User: A histidine sits on a helix at this site on CbiX, a cobalamin biosynthesis protein from Nitrosomonadales, and the binder is a nanobody.

The target, possibly one domain of the protein: MASAIILFAHGARDPEWARPFHGILARLQQILPDTPVMVAYLECVQPTLADAVTQLAEEGTTSITLIPMFLARGGHLKEDLPKRLDLIRQQHPELNFNISPAIGEVDAILQNLADWVYQEHQRNKKPA

The starting nanobody: EVQLVESGGGLVQAGGSLRLSCVASGIIFRRSAMAWYRQPPGNERDWVATILGKKATYADSVKGRFTVSRDNAKNTLYLQMNSLEPEDTATYYCWDDNNGIWGQGTLVTVSS

Structure prediction before any mutation:
């Protein structure tokens, strides 16, 4: 019963693109210091999702919580992720995968974003 | 506190070799995807190589000449650079993808 978390993001050539996900990872490690957490990418940079799964499996992980870090549902999320997961399951048949909704589909996250946007708008309405 | 410290840079003649080291502190090194980047004078930072576990990948410009490796017991990332060319002159930085941090850099100068 060794569990791990993968934050699965789009990726970009500039590694600084992923800085927000590193921020989430750091916060998770504070509350889950014994749980492995990795960021893995769809495109452009490593590690890929498959590479991250292989690394965690080699370290004895048996259960992975996969969090798609996407605000919008695009073709990548609808088509590419299921295809990649099928291949990964074939390579790691003993792993259990728990795939969450993408963050853009989680009501609590949307509410927090709306609250922040509202506060930012109110800040801009104050006269000088 | 998480830190990355590079060393091993210096002046070398074309065709020579250098071995760079990057020592990590305050991180769980074995789980990190570790990378080398380089910044030539007056240019942007370019990707050189990445290693996760035993899998290494390289930019086309360095394939066959550079080898990235890691020693998890020493929390150290290495870059063995062979057949150096003047175009390899740059400040070399290590990057820890899981923690999102850069080292301070080590300067490599390749003279003709």
């Amino acid at each position: 019963m060794a569990s791990a978390i993968i934050l699965f993001a789009h990726g970009a050539r500039d590694p600084e693109w992923a800085r927000p996900f590193h921020g989430i990872l750091a916060r998770l490690q504070q509350i889950l210091p014994d749980t492995p957490v990795m960021v893995a990418y769809l495109e452009c940079v490593q590690p890929t999702l498959a590479d991250a799964v292989t690394q965690l499996a080699e370290e004895g992980t048996t259960s992975i919580t996969l969090i798609p870090m996407f605000l919008a549902r695009g073709g990548h999320l609808k088509e590419d992720l299921p295809k990649r997961l099928d291949l990964i399951r074939q390579q790691h048949p003993e792993l259990n995968f728990n795939i969450s909704p993408a963050i853009g589909e989680v009501d609590a996250i949307l509410q927090n974003l709306a609250d922040w946007v509202y506060q930012e708008h109110q800040r801009n309405k104050k006269p000088a | 506190e998480v830190q990355l410290v590079e060393s091993g840079g210096g002046l070398v003649q074309a065709g020579g070799s250098l071995r760079l080291s990057c020592v990590a502190s305050g991180i769980i090194f074995r789980r990190s995807a570790m990378a080398w980047y380089r910044q030539p004078p007056g240019n942007e930072r370019d990707w050189v190589a990445t290693i996760l576990g035993k899998k290494a990948t390289y930019a086309d410009s360095v394939k066959g000449r550079f080898t990235v490796s890691r020693d998890n017991a020493k929390n150290t990332l290495y870059l063995q650079m062979n057949s150096l060319e003047p175009e390899d002159t740059a400040t070399y930085y290590c990057w820890d993808d899981n923690n999102g941090i850069w080292g301070q850099g080590t300067l490599v100068t390749v003279s003709s």

Numbering each chain sequentially, without an antibody scheme, how do they meet?

Model: All structures and binding effects here are model predictions, and experiments might show otherwise. The nanobody's CDR3 lies by the target's Pro15, Arg19, His22 and Tyr41. CDR2 covers the target's Met38, Gln46, Pro47, Asp51 and Gln55, while CDR1 reaches its Pro36 and Glu59. Every substitution is in the binder, and each mutant is built on and compared with the running best, initially this sequence.

User: How does p.Leu52Ile alter the way the binder recognises the target?

Model: Predicted recognition is about unchanged. In CDR2, Leu52 rests against the target's Met38, Pro47, Asp51 and Gln55. Isoleucine keeps only Pro47 and Asp51, yet is tolerated, perhaps because it is equally large and hydrophobic. Leucine stays.

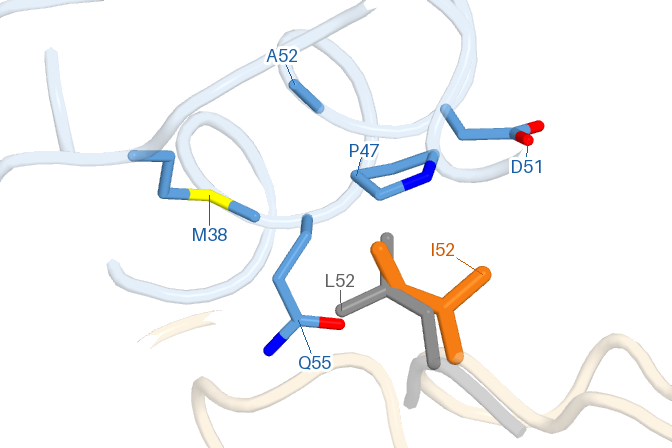
The p.Leu52Ile site by target Met38, Pro47 and Asp51, with the old side chain gray, the new one orange and target residues blue. In every panel, a dashed line is a polar contact in that particular model; a bond that most other predictions lack is treated as absent in the text.

User: Up, down or flat: binding with p.Leu52Asn, p.Lys55Asn, p.Asn98Phe and p.Gly100His?

Model: Far down, in the prediction. No reliable docking emerges. The mutant gives up Leu52's hydrophobic side chain and the charge that pairs Lys55 with target Asp51, but the two CDR3 substitutions could also contribute.

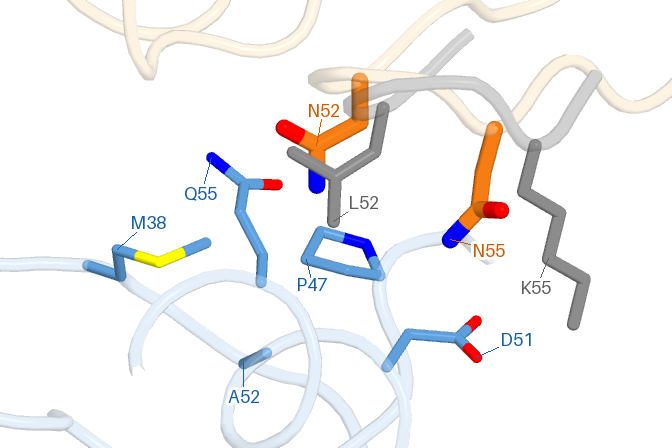
Binder p.Leu52Asn and p.Lys55Asn near target Met38, Pro47 and Asp51.

User: Weaker or stronger: the binder with p.Ile28Leu and p.Ala33Lys?

Model: Much weaker, as modelled, and its placement is uncertain. In CDR1, Ile28 has no lasting target contact, whereas Ala33 sits against target Pro47. A long, charged lysine may not fit there, though it is not tested alone.

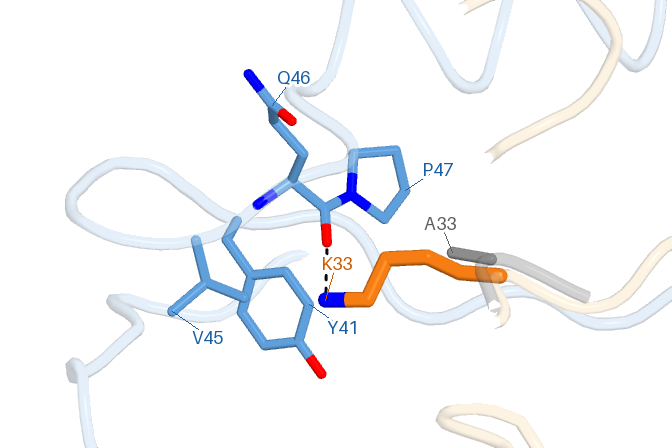
Binder p.Ala33Lys near target Tyr41, Gln46 and Pro47.

User: What are p.Arg30Leu, p.Arg31Lys, p.Asn99Phe and p.Gly100Ser likely to do to binding?

Model: Likely diminish it greatly. The model finds no convincing complex. Arg31 had lain against target Pro36 and formed a salt bridge with Glu59, and Gly100's backbone had bonded to target Arg19. Lysine and serine could in principle preserve these, so the cause is unclear.

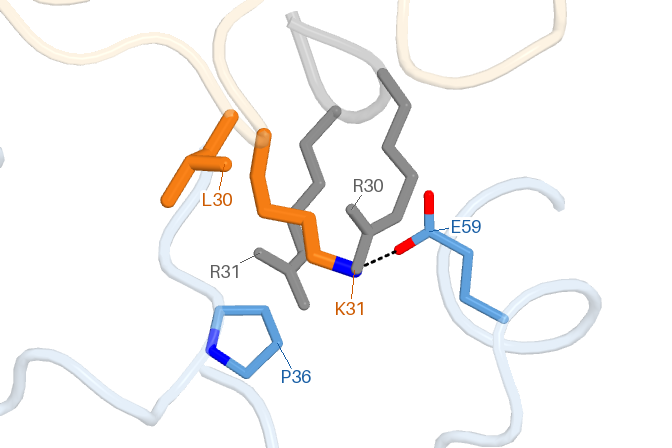
Binder p.Arg31Lys and p.Arg30Leu with target Pro36 and Glu59.

User: How do p.Arg31Asn, p.Lys55Arg, p.Thr57Phe and p.Asn98Trp alter recognition?

Model: Predicted recognition worsens sharply, leaving no dependable arrangement. Asparagine cannot reproduce Arg31's salt bridge to target Glu59, and bulky rings replace Thr57 and Asn98, which only graze the target. Any of these might contribute.

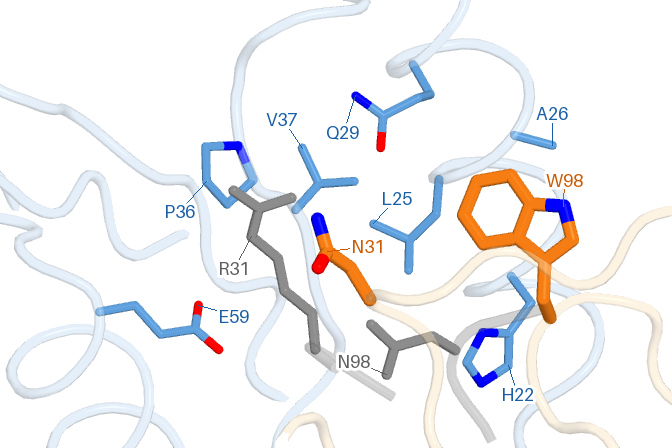
Binder p.Arg31Asn and p.Asn98Trp with target His22, Leu25, Pro36 and Glu59.

User: Up, down or flat for p.Arg30Ile with p.Leu52Gly?

Model: Computed binding goes far down. The docking is unresolved. Arg30 only brushes target Gln55 and Glu59, so the likelier cause is stripping away Leu52's side chain, which fills the space between target Met38 and Pro47.

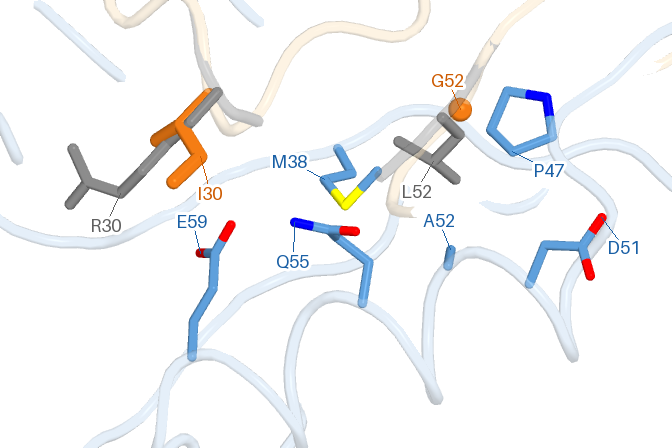
Binder p.Leu52Gly and p.Arg30Ile, overlaid on the earlier pose, near target Met38, Pro47 and Glu59.

User: Weaker or stronger with p.Gly53Asn and p.Asp97Leu?

Model: Much weaker, by prediction, with no trustworthy fit. Asp97 in CDR3 hydrogen-bonds to target Tyr41, which a leucine side chain cannot do, and its backbone bonds to His22. Gly53's backbone bond to target Gln55 may suffer too.

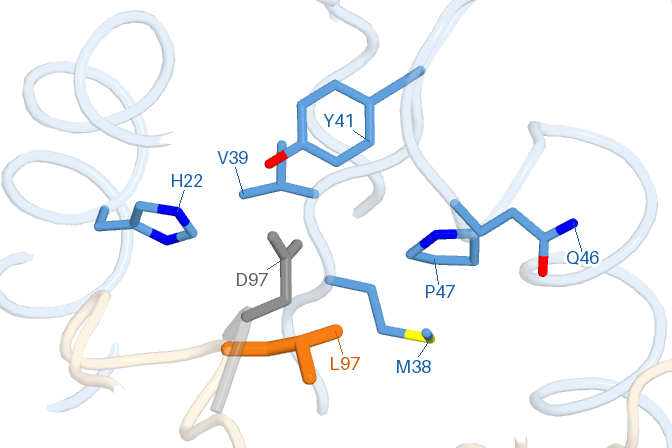
Binder p.Asp97Leu near target His22 and Tyr41.

User: What are p.Trp95Val and p.Asp97Leu likely to do?

Model: Likely diminish binding. Again the model cannot place the binder with confidence. Besides losing Asp97's polar group, it trades the broad ring covering target Pro15 for a small valine. Both Leu97 mutants fare poorly, though neither isolates that substitution.

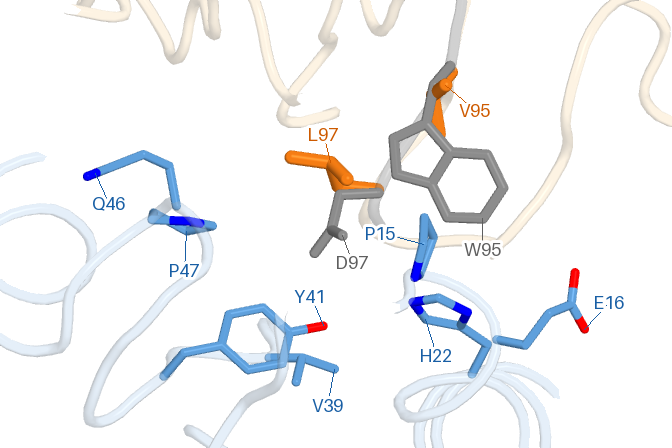
Binder p.Asp97Leu and p.Trp95Val near target Pro15, His22 and Tyr41.

User: How does p.Gly100Gln alter recognition?

Model: Predicted recognition improves greatly. Glutamine keeps glycine's backbone hydrogen bond to target Arg19 and lays a side chain against Arg19 and His22. Nearby, binder Trp95 gains contact with target Glu16, and Asp97 adds a hydrogen bond to His22. A neutral, polar side chain seems to fill unused space along this helix. This becomes the running best.

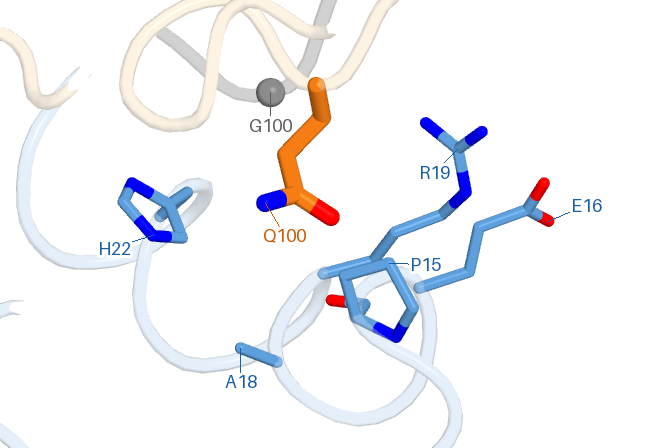
Binder p.Gly100Gln beside target Arg19 and His22.

User: Up, down or flat for p.Gln100Lys?

Model: Far down, the model predicts. The Gln100 contacts give way to an uncertain docking. Lysine is also long, but plausibly its positive charge is unwelcome beside target Arg19. Glutamine stays.

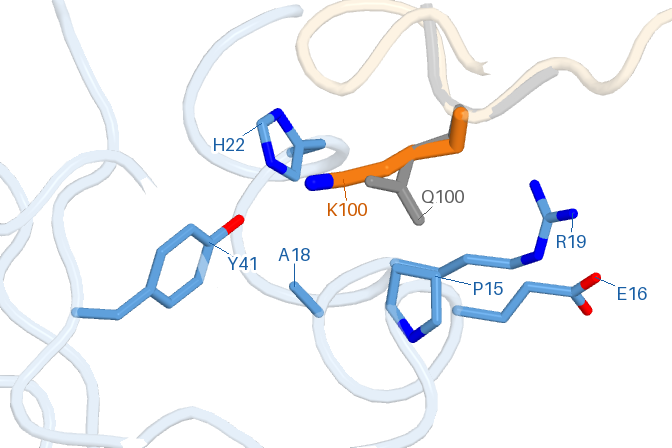
Binder p.Gln100Lys, overlaid on the earlier pose, by target Arg19 and His22.

User: Weaker or stronger with p.Leu52Thr and p.Asp97Glu?

Model: Predicted to be much weaker. Glu97 still hydrogen-bonds to target His22 and Tyr41, though the backbone bond to His22 goes. Thr52 retains only Pro47 of leucine's partners, and binder Arg31 loses packing against target Met38 and Glu59. Shrinking residue 52 may be the main cost, but the longer acid could share the blame.

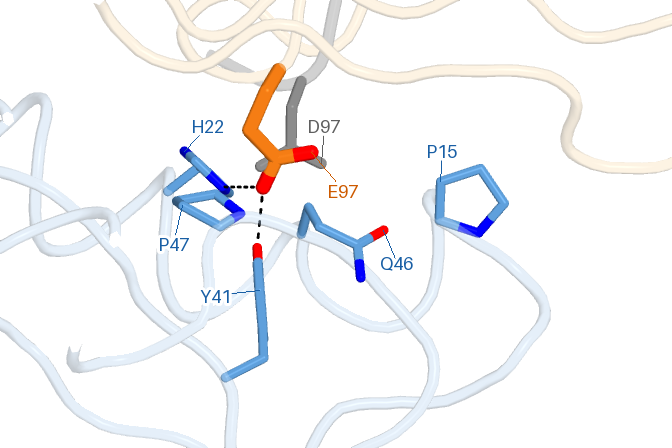
Binder p.Asp97Glu near target His22 and Tyr41.

User: What are p.Arg31His, p.Ala33Gln, p.Leu52Ser and p.Trp95Asn likely to do?

Model: Likely diminish binding severely. No credible complex is predicted. Small polar residues replace Leu52 and Trp95, probably uncovering target Met38 and Pro15, while Arg31's salt bridge to Glu59 is put at risk. Their separate effects are unknown.

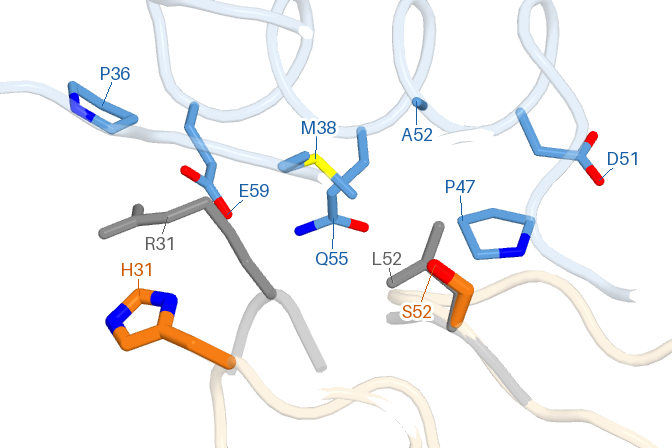
Binder p.Arg31His and p.Leu52Ser, overlaid on the earlier pose, near target Pro36, Met38 and Glu59.

User: How do p.Asn98Tyr and p.Asn99Arg alter recognition?

Model: Recognition improves in the model. Asn98 only skims the target helix, whereas Tyr98 leans on its Leu25, hydrogen-bonds to Gln29 and makes a backbone bond to His22. Binder Gln100 also gains a hydrogen bond to His22. Residue 99 has no steady contact before or after, so tyrosine's ring and hydroxyl are the likelier, though unproven, explanation. Both substitutions join the running best.

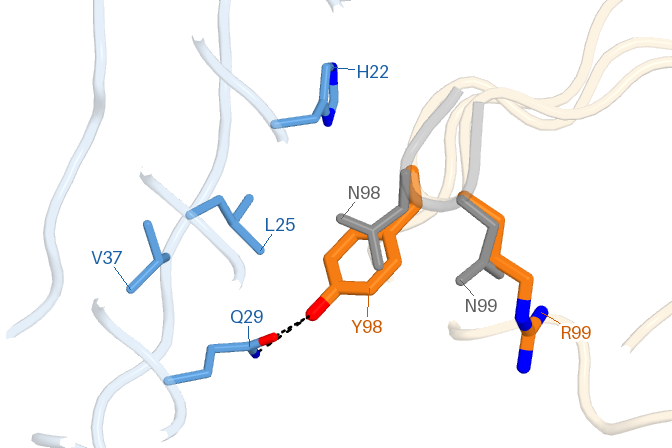
Binder p.Asn98Tyr and p.Asn99Arg with target His22, Leu25 and Gln29.

User: Up, down or flat for p.Phe29Ser, p.Arg31Tyr, p.Met34Leu and p.Thr57Arg?

Model: Up, by prediction. Tyr31 gives up arginine's salt bridge but keeps contact with target Pro36, Met38 and Glu59 and adds Leu56, a largely hydrophobic patch that should suit a ring. Arg57 takes over the salt bridge to target Asp51 from binder Lys55. Binder residues 29 and 34 remain without steady target contacts. Credit cannot be divided, and all four enter the running best.

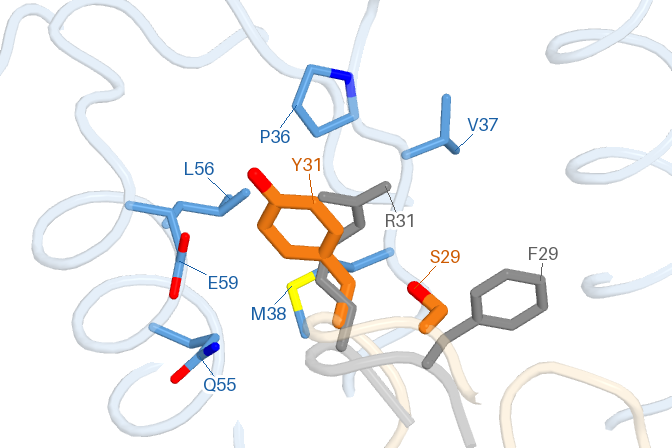
Binder p.Arg31Tyr and p.Phe29Ser with target Pro36, Met38, Leu56 and Glu59.

User: Weaker or stronger with p.Tyr31Asn, p.Lys55Arg, p.Arg57Phe and p.Gln100Gly?

Model: Much weaker, as computed. Asn31 holds only target Met38. Phe57 touches target Gln46 and Asp51 without a salt bridge, and Gly100 keeps just the backbone bond to Arg19. A new salt bridge from binder Arg55 to target Glu58 apparently cannot compensate.

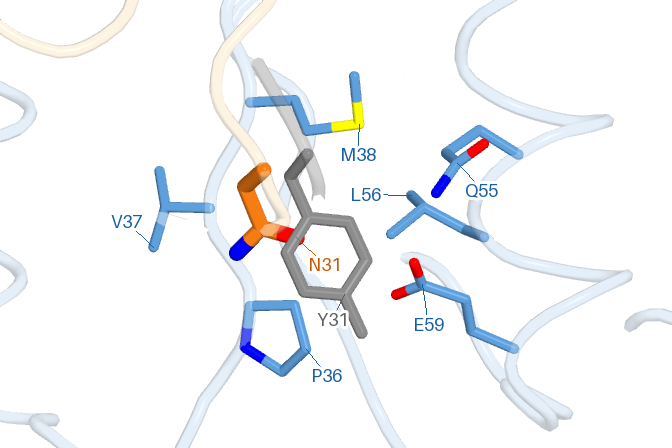
Binder p.Tyr31Asn near target Pro36, Met38, Leu56 and Glu59.

User: What are p.Arg57Tyr and p.Gln100Gly likely to do?

Model: Likely diminish binding. In the model, Tyr57 offers target Asp51 a hydrogen bond in place of the salt bridge. Gly100 loses the side-chain contacts with target Arg19 and His22, and the extra Trp95 and Asp97 contacts that arrived with glutamine vanish. The drop is smaller than the previous mutant's, possibly because Tyr31 remains.

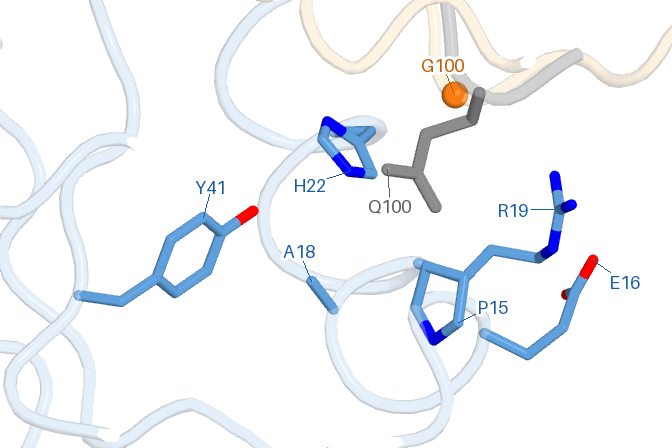
Binder p.Gln100Gly beside target Arg19 and His22.

User: How do p.Thr50Asp and p.Leu52Pro alter recognition?

Model: Predicted recognition worsens greatly. In CDR2, Asp50 lacks threonine's hydrogen bond to target Gln46, and Pro52 touches only Gln46, abandoning all of leucine's partners. Binder Arg57 also loses its salt bridge to target Asp51. Proline may distort the loop, or the new acid may sit badly near Asp51. Neither is kept.

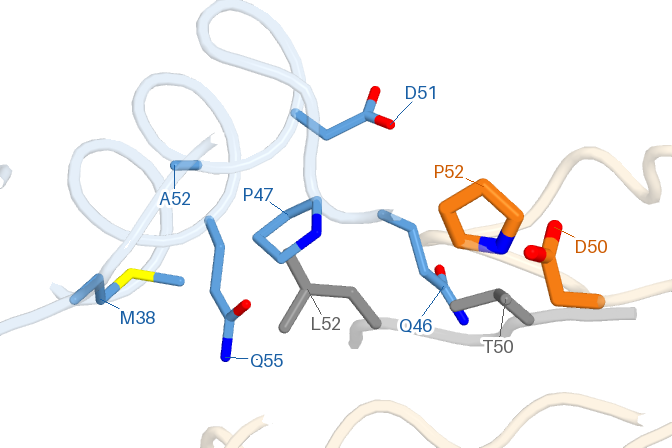
Binder p.Leu52Pro and p.Thr50Asp near target Met38, Gln46, Pro47 and Asp51.

User: Which design is best overall?

Model: The one carrying p.Phe29Ser, p.Arg31Tyr, p.Met34Leu, p.Thr57Arg, p.Asn98Tyr, p.Asn99Arg and p.Gly100Gln. It is predicted to bind far better than the start, with a confidently modelled interface.

Its sequence: EVQLVESGGGLVQAGGSLRLSCVASGIISRYSALAWYRQPPGNERDWVATILGKKARYADSVKGRFTVSRDNAKNTLYLQMNSLEPEDTATYYCWDDYRQIWGQGTLVTVSS

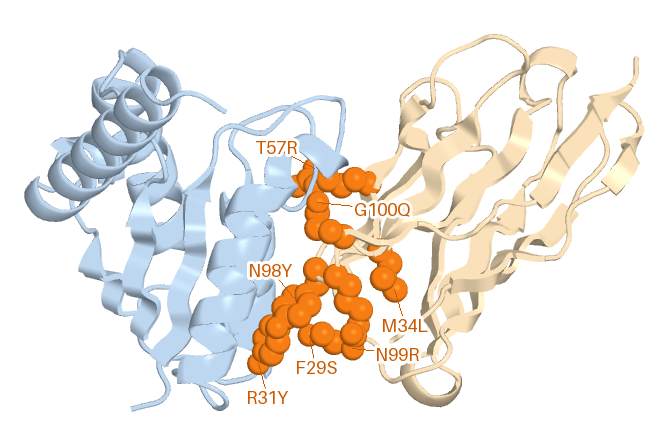
The final complex, target pale blue and binder pale orange, with side chains that differ from the start as orange spheres.

User: What does this target want from a binder?

Model: Along the target's Arg19 and His22, the predictions favor neutral, polar glutamine at binder position 100, the one gain traced to a single substitution. Beside it they favor Asp97 bonding to target His22 and Tyr41, Tyr98 reaching Leu25 and Gln29, and Trp95 covering Pro15.

Across the site, they favor leucine or isoleucine at binder position 52 over target Pro47, with a small Ala33 nearby and Thr50 bonding to Gln46. Tyr31 suits the target's Pro36, Met38 and Leu56, while the binder's Arg57 and Arg30 pair with the acidic Asp51 and Glu59.

The predictions argue against lysine at position 100 and prefer glutamine to glycine there. Less firmly, since these come only in combinations, they disfavor small or polar residues or proline at 52, leucine at 97, and long side chains at 33.